Student: The target is a DUF2158 domain-containing protein from Micromonosporaceae.

Target sequence: MHQQVQLHPGEVLLVGADASVQFEGARALTFRLIRVDTRSTYDGWLWLEGYVLGPTGVALQRRRIFVRREGLRPAL

Starting nanobody: QVQLVESGGGLVQAGGSLRLSCGASGTISSFGEVGWYRQASGKQRELVASIPNEGPPFYADSVKGRFTISRDNAKNTVYLQMNSLKPEDTAVYYCKATRYPPRSSLSYWGQGTQVTVSS

Computed backbone of the complex, before any changes:
Amino acid sequence: MHQQVQLHPGEVLLVGADASVQFEGARALTFRLIRVDTRSTYDGWLWLEGYVLGPTGVALQRRRIFVRREGLRPAL
Amino acid sequence: QVQLVESGGGLVQAGGSLRLSCGASGTISSFGEVGWYRQASGKQRELVASIPNEGPPFYADSVKGRFTISRDNAKNTVYLQMNSLKPEDTAVYYCKATRYPPRSSLSYWGQGTQVTVSS
């Protein structure tokens, strides 16, 4: 079963290869969402701003990423 | 059904430039993302650069500022312009095209082209 991920501020997302090949393997992110900026051009790609989280849940870096919405997964 | 063919590899001296091309037998613009990967002898294959059908490219830190990925839909081709080449860029370079059906991904690889950078 698959489901659309909710993109509310504070949600923690898994960002991997299905969201963009730039996040394959070890580049995958655990990402706490700050805001969504929808600039869809084709297949539902959008800009997200948020925090990259470390293994303990500590925010390591604030980033803007351009990803495919259908490739995002909930962390929980 | 889709065949990817890389070209443009070869031997080049450090500081030199090469342009790699990735041509497709099908329409390359129908892929959601195209990436260049490289594999040096004895190492794991790594992503070098990628470009979504529309949107900004991504570059690995090791090539940022030296390599440029671009897409020419009229020629059905994706390019990797490699400038300021270093011996550590020596590798087989692969093109990968990725389609994004609902909630999944499908990738197709080219056969690779050798890039050798001599000091």

All structures and binding effects discussed here are computed predictions, not measurements.

Numbering sequentially along each chain, what does Glu54Arg/Phe58Asn/Thr98Trp do? In the binder's CDR2, Glu54 hydrogen-bonds to target Thr41 and rests against Tyr42, while Phe58 lies on target Gln22 and Arg27. Thr98, in CDR3, grazes target Val21.

Tutor: The design ranks lower than the start, which remains our reference, the best design so far. No reliable binding mode emerges, and the three substitutions cannot be judged separately.

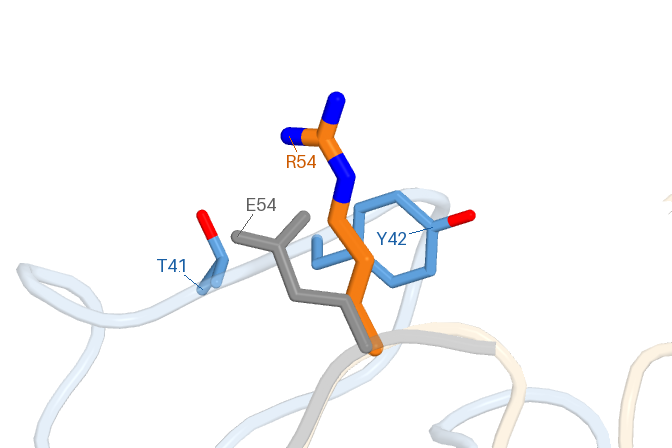
Glu54Arg near target Thr41 and Tyr42, with the old side chain gray, the new one orange and target residues blue. Dashes in these pictures mark polar contacts in a single prediction; some don't hold up in repeat predictions, and the text doesn't count them.

Student: What about Pro52Tyr/Glu54Ser/Ser105Lys? Besides Glu54, this replaces CDR2's Pro52, which sits against target Trp45 and Phe66, and CDR3's Ser105, which brushes target Asp18.

Tutor: It is predicted to be severely damaging, and the binder's placement becomes uncertain. Tyrosine may be too bulky for the proline's spot, though the other substitutions could contribute.

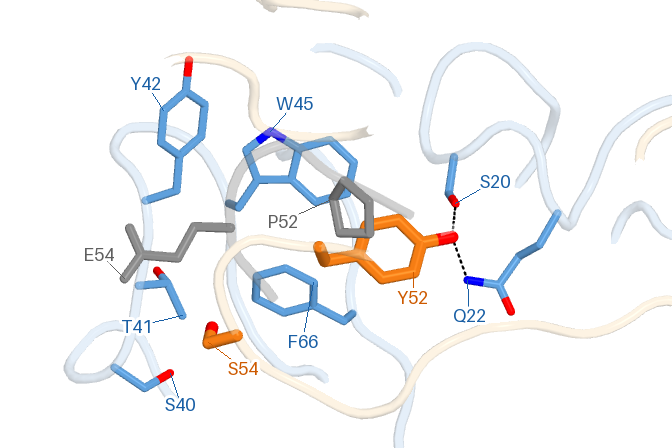
Pro52Tyr/Glu54Ser with target residues including Tyr42, Trp45 and Phe66.

Student: Ser50 in CDR2 makes only glancing contact with target Val21 and Gln22. How does Ser50Ile fare?

Tutor: It ranks far lower, with no dependable pose. A hydrophobic group might seem a good partner for valine, but there may be no room for a branched side chain.

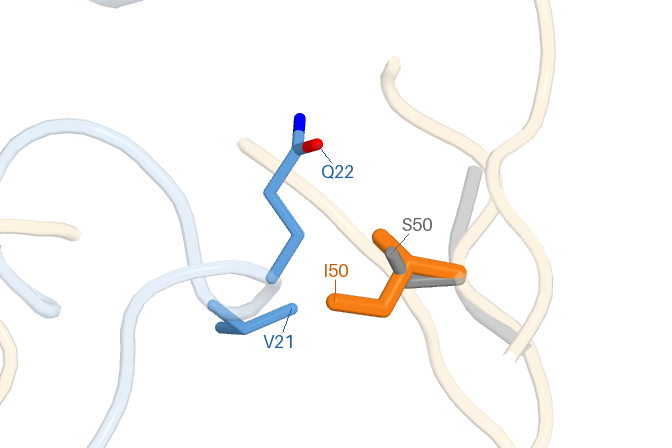
Ser50Ile, overlaid on the reference pose, beside target Val21 and Gln22.

Student: And Gly55His? That CDR2 glycine just reaches target Phe66.

Tutor: This is computed to be unfavorable, and the complex is no longer modelled with confidence. Glycine allows backbone angles that other residues resist, so the loop may need it to turn.

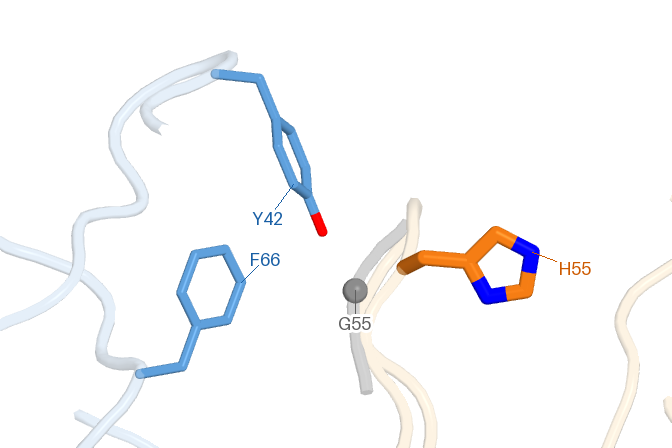
Gly55His near target Tyr42 and Phe66.

Student: Suppose the serine at the edge of target Val21 and Gln22 gets a polar replacement, Ser50Gln?

Tutor: That is predicted to be highly damaging, again without a trustworthy pose. Since hydrophobic isoleucine and polar glutamine both fare badly, size is the likelier problem.

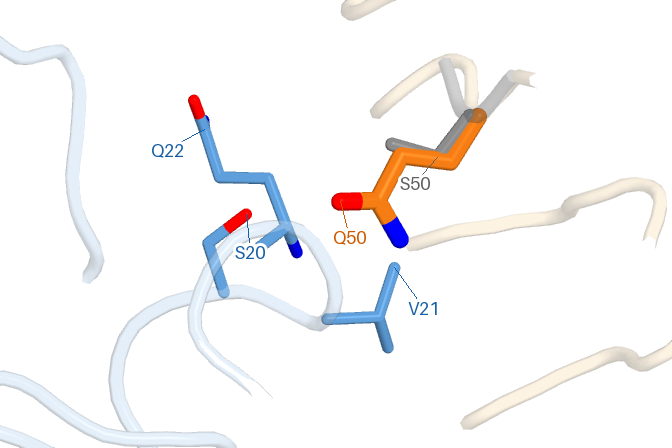
Ser50Gln, superimposed on the reference pose, with target Ser20, Val21 and Gln22.

Student: Asn53 in CDR2 leans on target Tyr42. What comes of Asn53Asp?

Tutor: It ranks higher and becomes the reference. Aspartate has nearly the same shape and still leans on Tyr42, while the binder's framework Leu47 loses contact with target Val21. These contacts do not explain the gain.

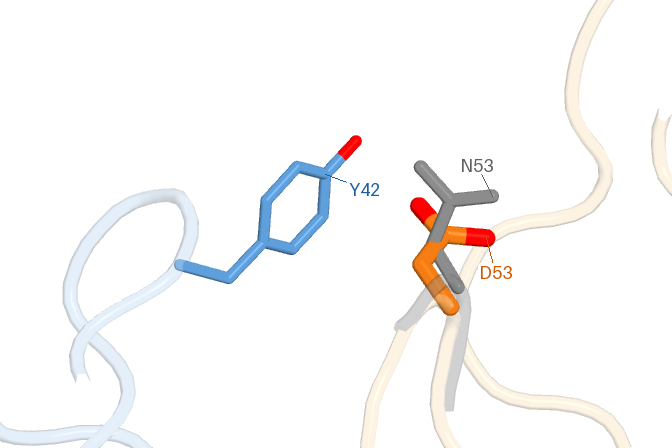
Asn53Asp beside target Tyr42.

Student: How about Phe58Gln on that new reference, replacing the ring that lies against target Gln22 and Arg27?

Tutor: It is computed to be strongly unfavorable, and no convincing pose remains. An aromatic ring offers a broad, flat surface to long polar side chains, which a flexible amide probably cannot match. That also fits the earlier design containing Phe58Asn.

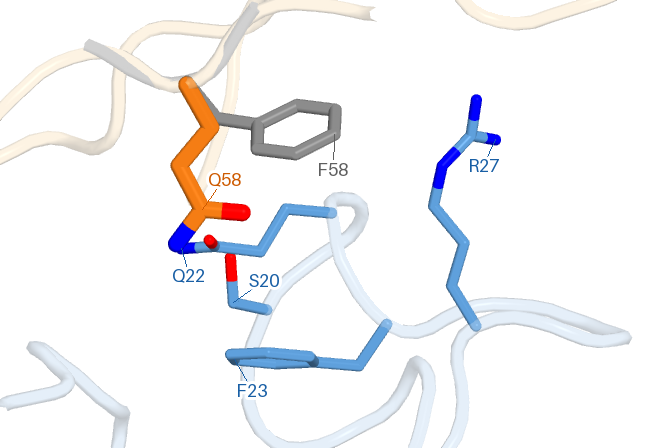
Phe58Gln, placed on the reference pose, with target residues including Gln22 and Arg27.

Student: Consider Glu33Ser/Tyr100Asp/Pro101Trp. CDR1's Glu33 hydrogen-bonds to target Ser20 and the backbone of Val21, and nestles against both and Trp45. In CDR3, Tyr100 contacts target Trp45 and Arg68, while Pro101 has no stable partner.

Tutor: The design ranks far lower, and its placement is unresolved. Shortening two well-connected side chains plausibly removes too much interface, but no single substitution can be blamed.

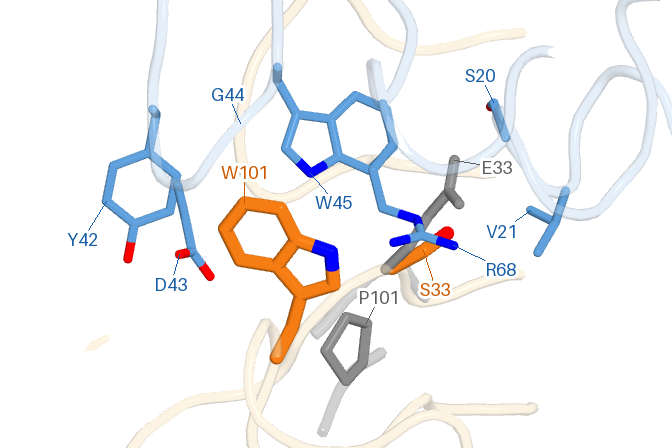
Glu33Ser/Pro101Trp, overlaid on the reference pose, with target residues including Ser20, Val21, Trp45 and Arg68.

Student: What does Ser105Arg do, where the binder's serine only skims target Asp18?

Tutor: It is predicted to be highly advantageous and is carried forward. Arg105 forms a salt bridge with target Asp18 and lies against both it and Ala17, while the binder's Thr98 settles onto target Val21. A long, positive side chain probably reaches an acid that serine left unpaired. Lysine appeared here only alongside other substitutions, so its own effect is unknown.

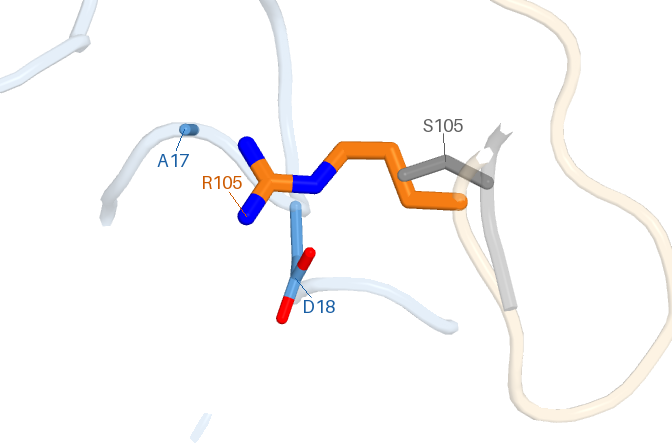
Ser105Arg with target Ala17 and Asp18.

Student: And Glu54His/Thr98Val/Pro102Arg? In the current reference, Glu54 rests on target Tyr42 and makes a backbone hydrogen bond with it. Thr98 touches target Val21, and CDR3's Pro102 has no lasting contact.

Tutor: The combination is computed to be favorable, so all three join the reference. His54 touches and hydrogen-bonds to Tyr42, Val98 stays on Val21, and Arg102 finds no steady partner. The binder's Leu47 and Ser50 now also meet Val21. Its Tyr100 shifts a hydrogen bond from the backbone of target Ala17 to that of Asp18, though it no longer packs against Asp18, and Arg105 leaves Ala17. Snugger hydrophobic packing around Val21 may help, but the credit cannot be divided.

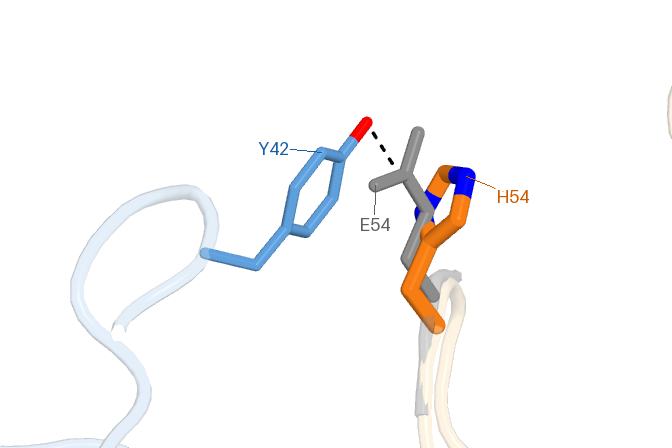
Glu54His beside target Tyr42.

Student: What happens with Glu33Met alone? The binder's glutamate still hydrogen-bonds to target Ser20 and the Val21 backbone, and touches Trp45.

Tutor: It ranks far lower, with no credible pose. Methionine is similar in length but lacks the carboxylate, which suggests that the hydrogen bonds matter more than filling the space.

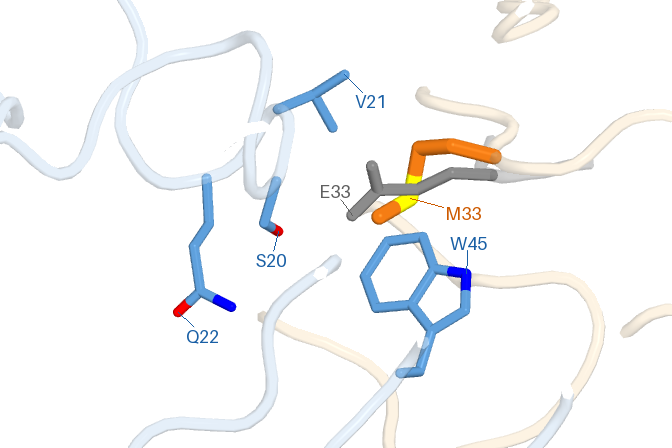
Glu33Met among target Ser20, Val21, Gln22 and Trp45.

Student: Arg103 in CDR3 lies against target Glu70 and forms a salt bridge with it. What about Arg103Leu?

Tutor: That is predicted to be tolerated, ranking about level, so the reference keeps arginine. Leucine stays against Glu70 without the charge pair. The bridge may contribute little, as is common when water competes for both partners.

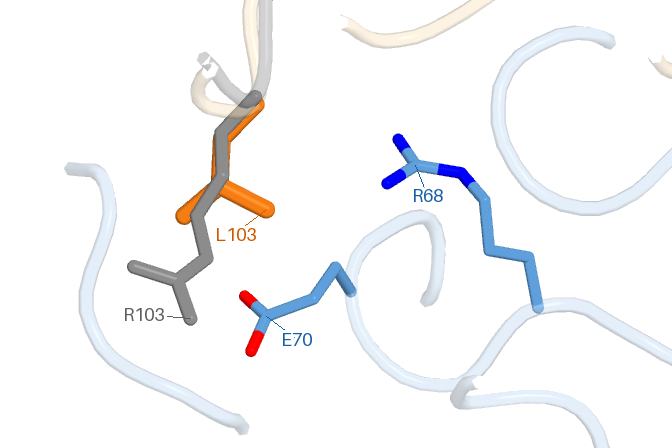
Arg103Leu near target Arg68 and Glu70.

Student: And Asp53Glu, lengthening the binder's acid that rests on target Tyr42?

Tutor: The ranking is essentially unchanged, and aspartate stays. Glutamate gives up the Tyr42 contact and approaches target Asp43, a like charge. That looks unhelpful, so the contacts do not account for the tie.

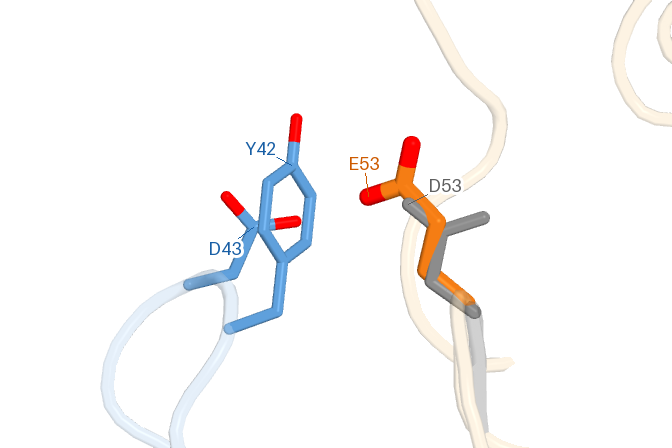
Asp53Glu with target Tyr42 and Asp43.

Student: CDR2's Pro56 sits against target Trp47 and Phe66. How does Pro56Ser compare?

Tutor: It is computed to be unfavorable. Serine keeps the Trp47 contact but loses Phe66. Proline's nonpolar ring suits aromatic faces and stiffens a loop, and serine probably supplies less of both benefits.

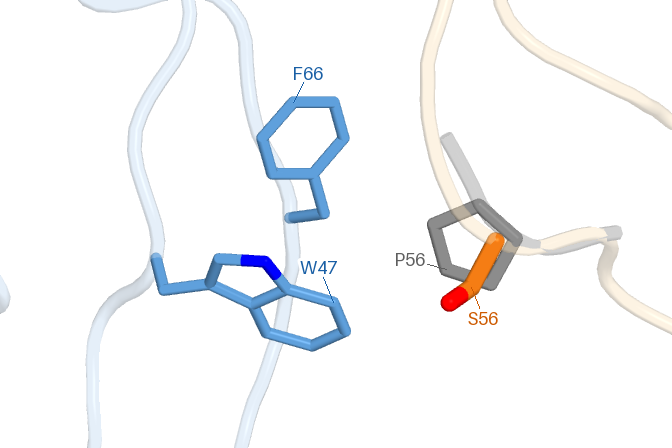
Pro56Ser against target Trp47 and Phe66.

Student: What of Leu106Ile, at a CDR3 position with no persistent target contact?

Tutor: It is predicted to be neutral and is not adopted. Isoleucine does not engage the target either, so this conservative exchange likely leaves the interface alone.

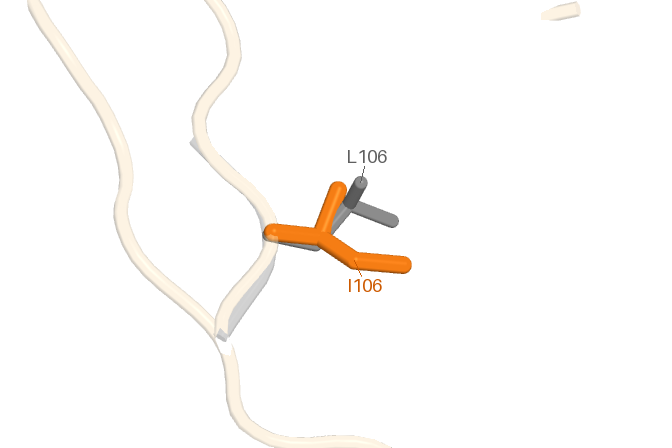
Leu106Ile, with no target residue near enough to show.

Student: How does Pro52Asn fare, given that the binder's proline touches both target Trp45 and Phe66?

Tutor: The design ranks far lower. Asn52 retains only Phe66, and the losses spread: the binder's Pro56 leaves Phe66, and its Ser50 and Val98 leave target Val21. Pro52 seems both to fit the aromatic patch and to position its neighbors, consistent with the earlier design containing Pro52Tyr.

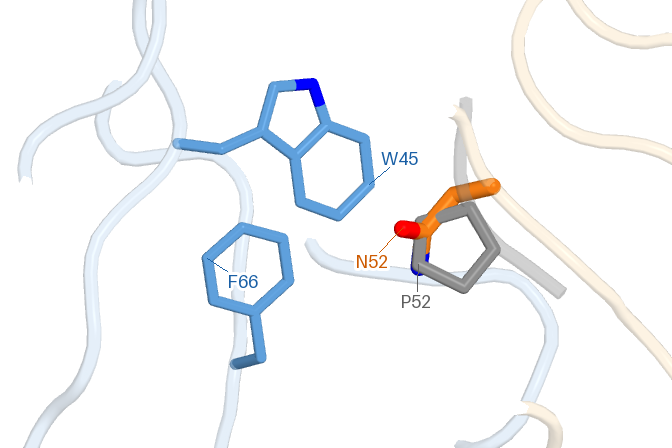
Pro52Asn beside target Trp45 and Phe66.

Student: And Asp53Ser/Arg103Ala/Arg105Asp? In the reference, Asp53 touches target Tyr42, Arg103 pairs with target Glu70, and Arg105 bridges to both target Asp18 and Glu24.

Tutor: This is predicted to be damaging. None of the new side chains holds a steady contact, and the binder's Ser50 leaves target Val21. Its Tyr100 moves a hydrogen bond from the backbone of target Asp18 to that of Val21 and packs against Asp18 and Trp45. Reversing the charge at 105 is a plausible cause, given the earlier gain from arginine, but it is not isolated here.

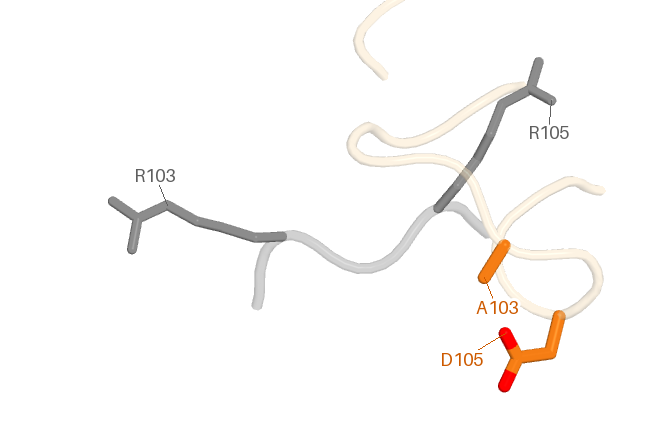
Arg103Ala/Arg105Asp, with the reference binder overlaid on the new pose and no target residue close enough to draw.

Student: Which design is best overall, and what does this target want from a binder?

Tutor: The best carries Asn53Asp/Glu54His/Thr98Val/Pro102Arg/Ser105Arg. It ranks far higher than the start, and its interface is modelled with confidence.

Final sequence: QVQLVESGGGLVQAGGSLRLSCGASGTISSFGEVGWYRQASGKQRELVASIPDHGPPFYADSVKGRFTISRDNAKNTVYLQMNSLKPEDTAVYYCKAVRYPRRSRLSYWGQGTQVTVSS

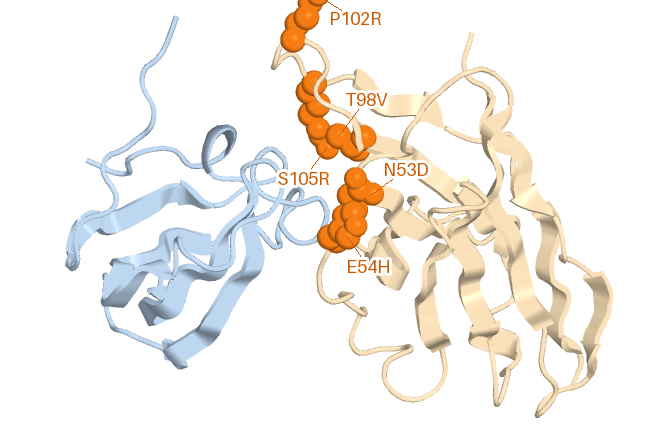
The whole final complex, with the target pale blue, the binder pale orange and side chains that differ from the start as orange spheres.

The predictions favor a long, positive side chain at binder position 105, where arginine pairs with target Asp18 and Glu24. Framework Tyr37 and CDR3's Lys96 also engage Glu24, though neither was varied. Binder position 33 favors glutamate, hydrogen-bonding to target Ser20 and the Val21 backbone, and Tyr100 spans target Asp18 and Arg68.

In CDR2, the predictions favor prolines at 52 and 56 against the target's Trp45, Trp47 and Phe66, glycine at 55, and an aromatic ring at 58 over target Gln22 and Arg27. Target Val21 is surrounded by the binder's Leu47, Val98 and a small Ser50. Asp53 and His54 cover target Tyr42, with glutamate also tolerated at 53, while 103 and 106 show some latitude.

They argue against enlarging binder position 50 or 55, putting polar residues in place of the CDR2 prolines or Phe58, removing the carboxylate at 33 and, less certainly, placing an acid at 105.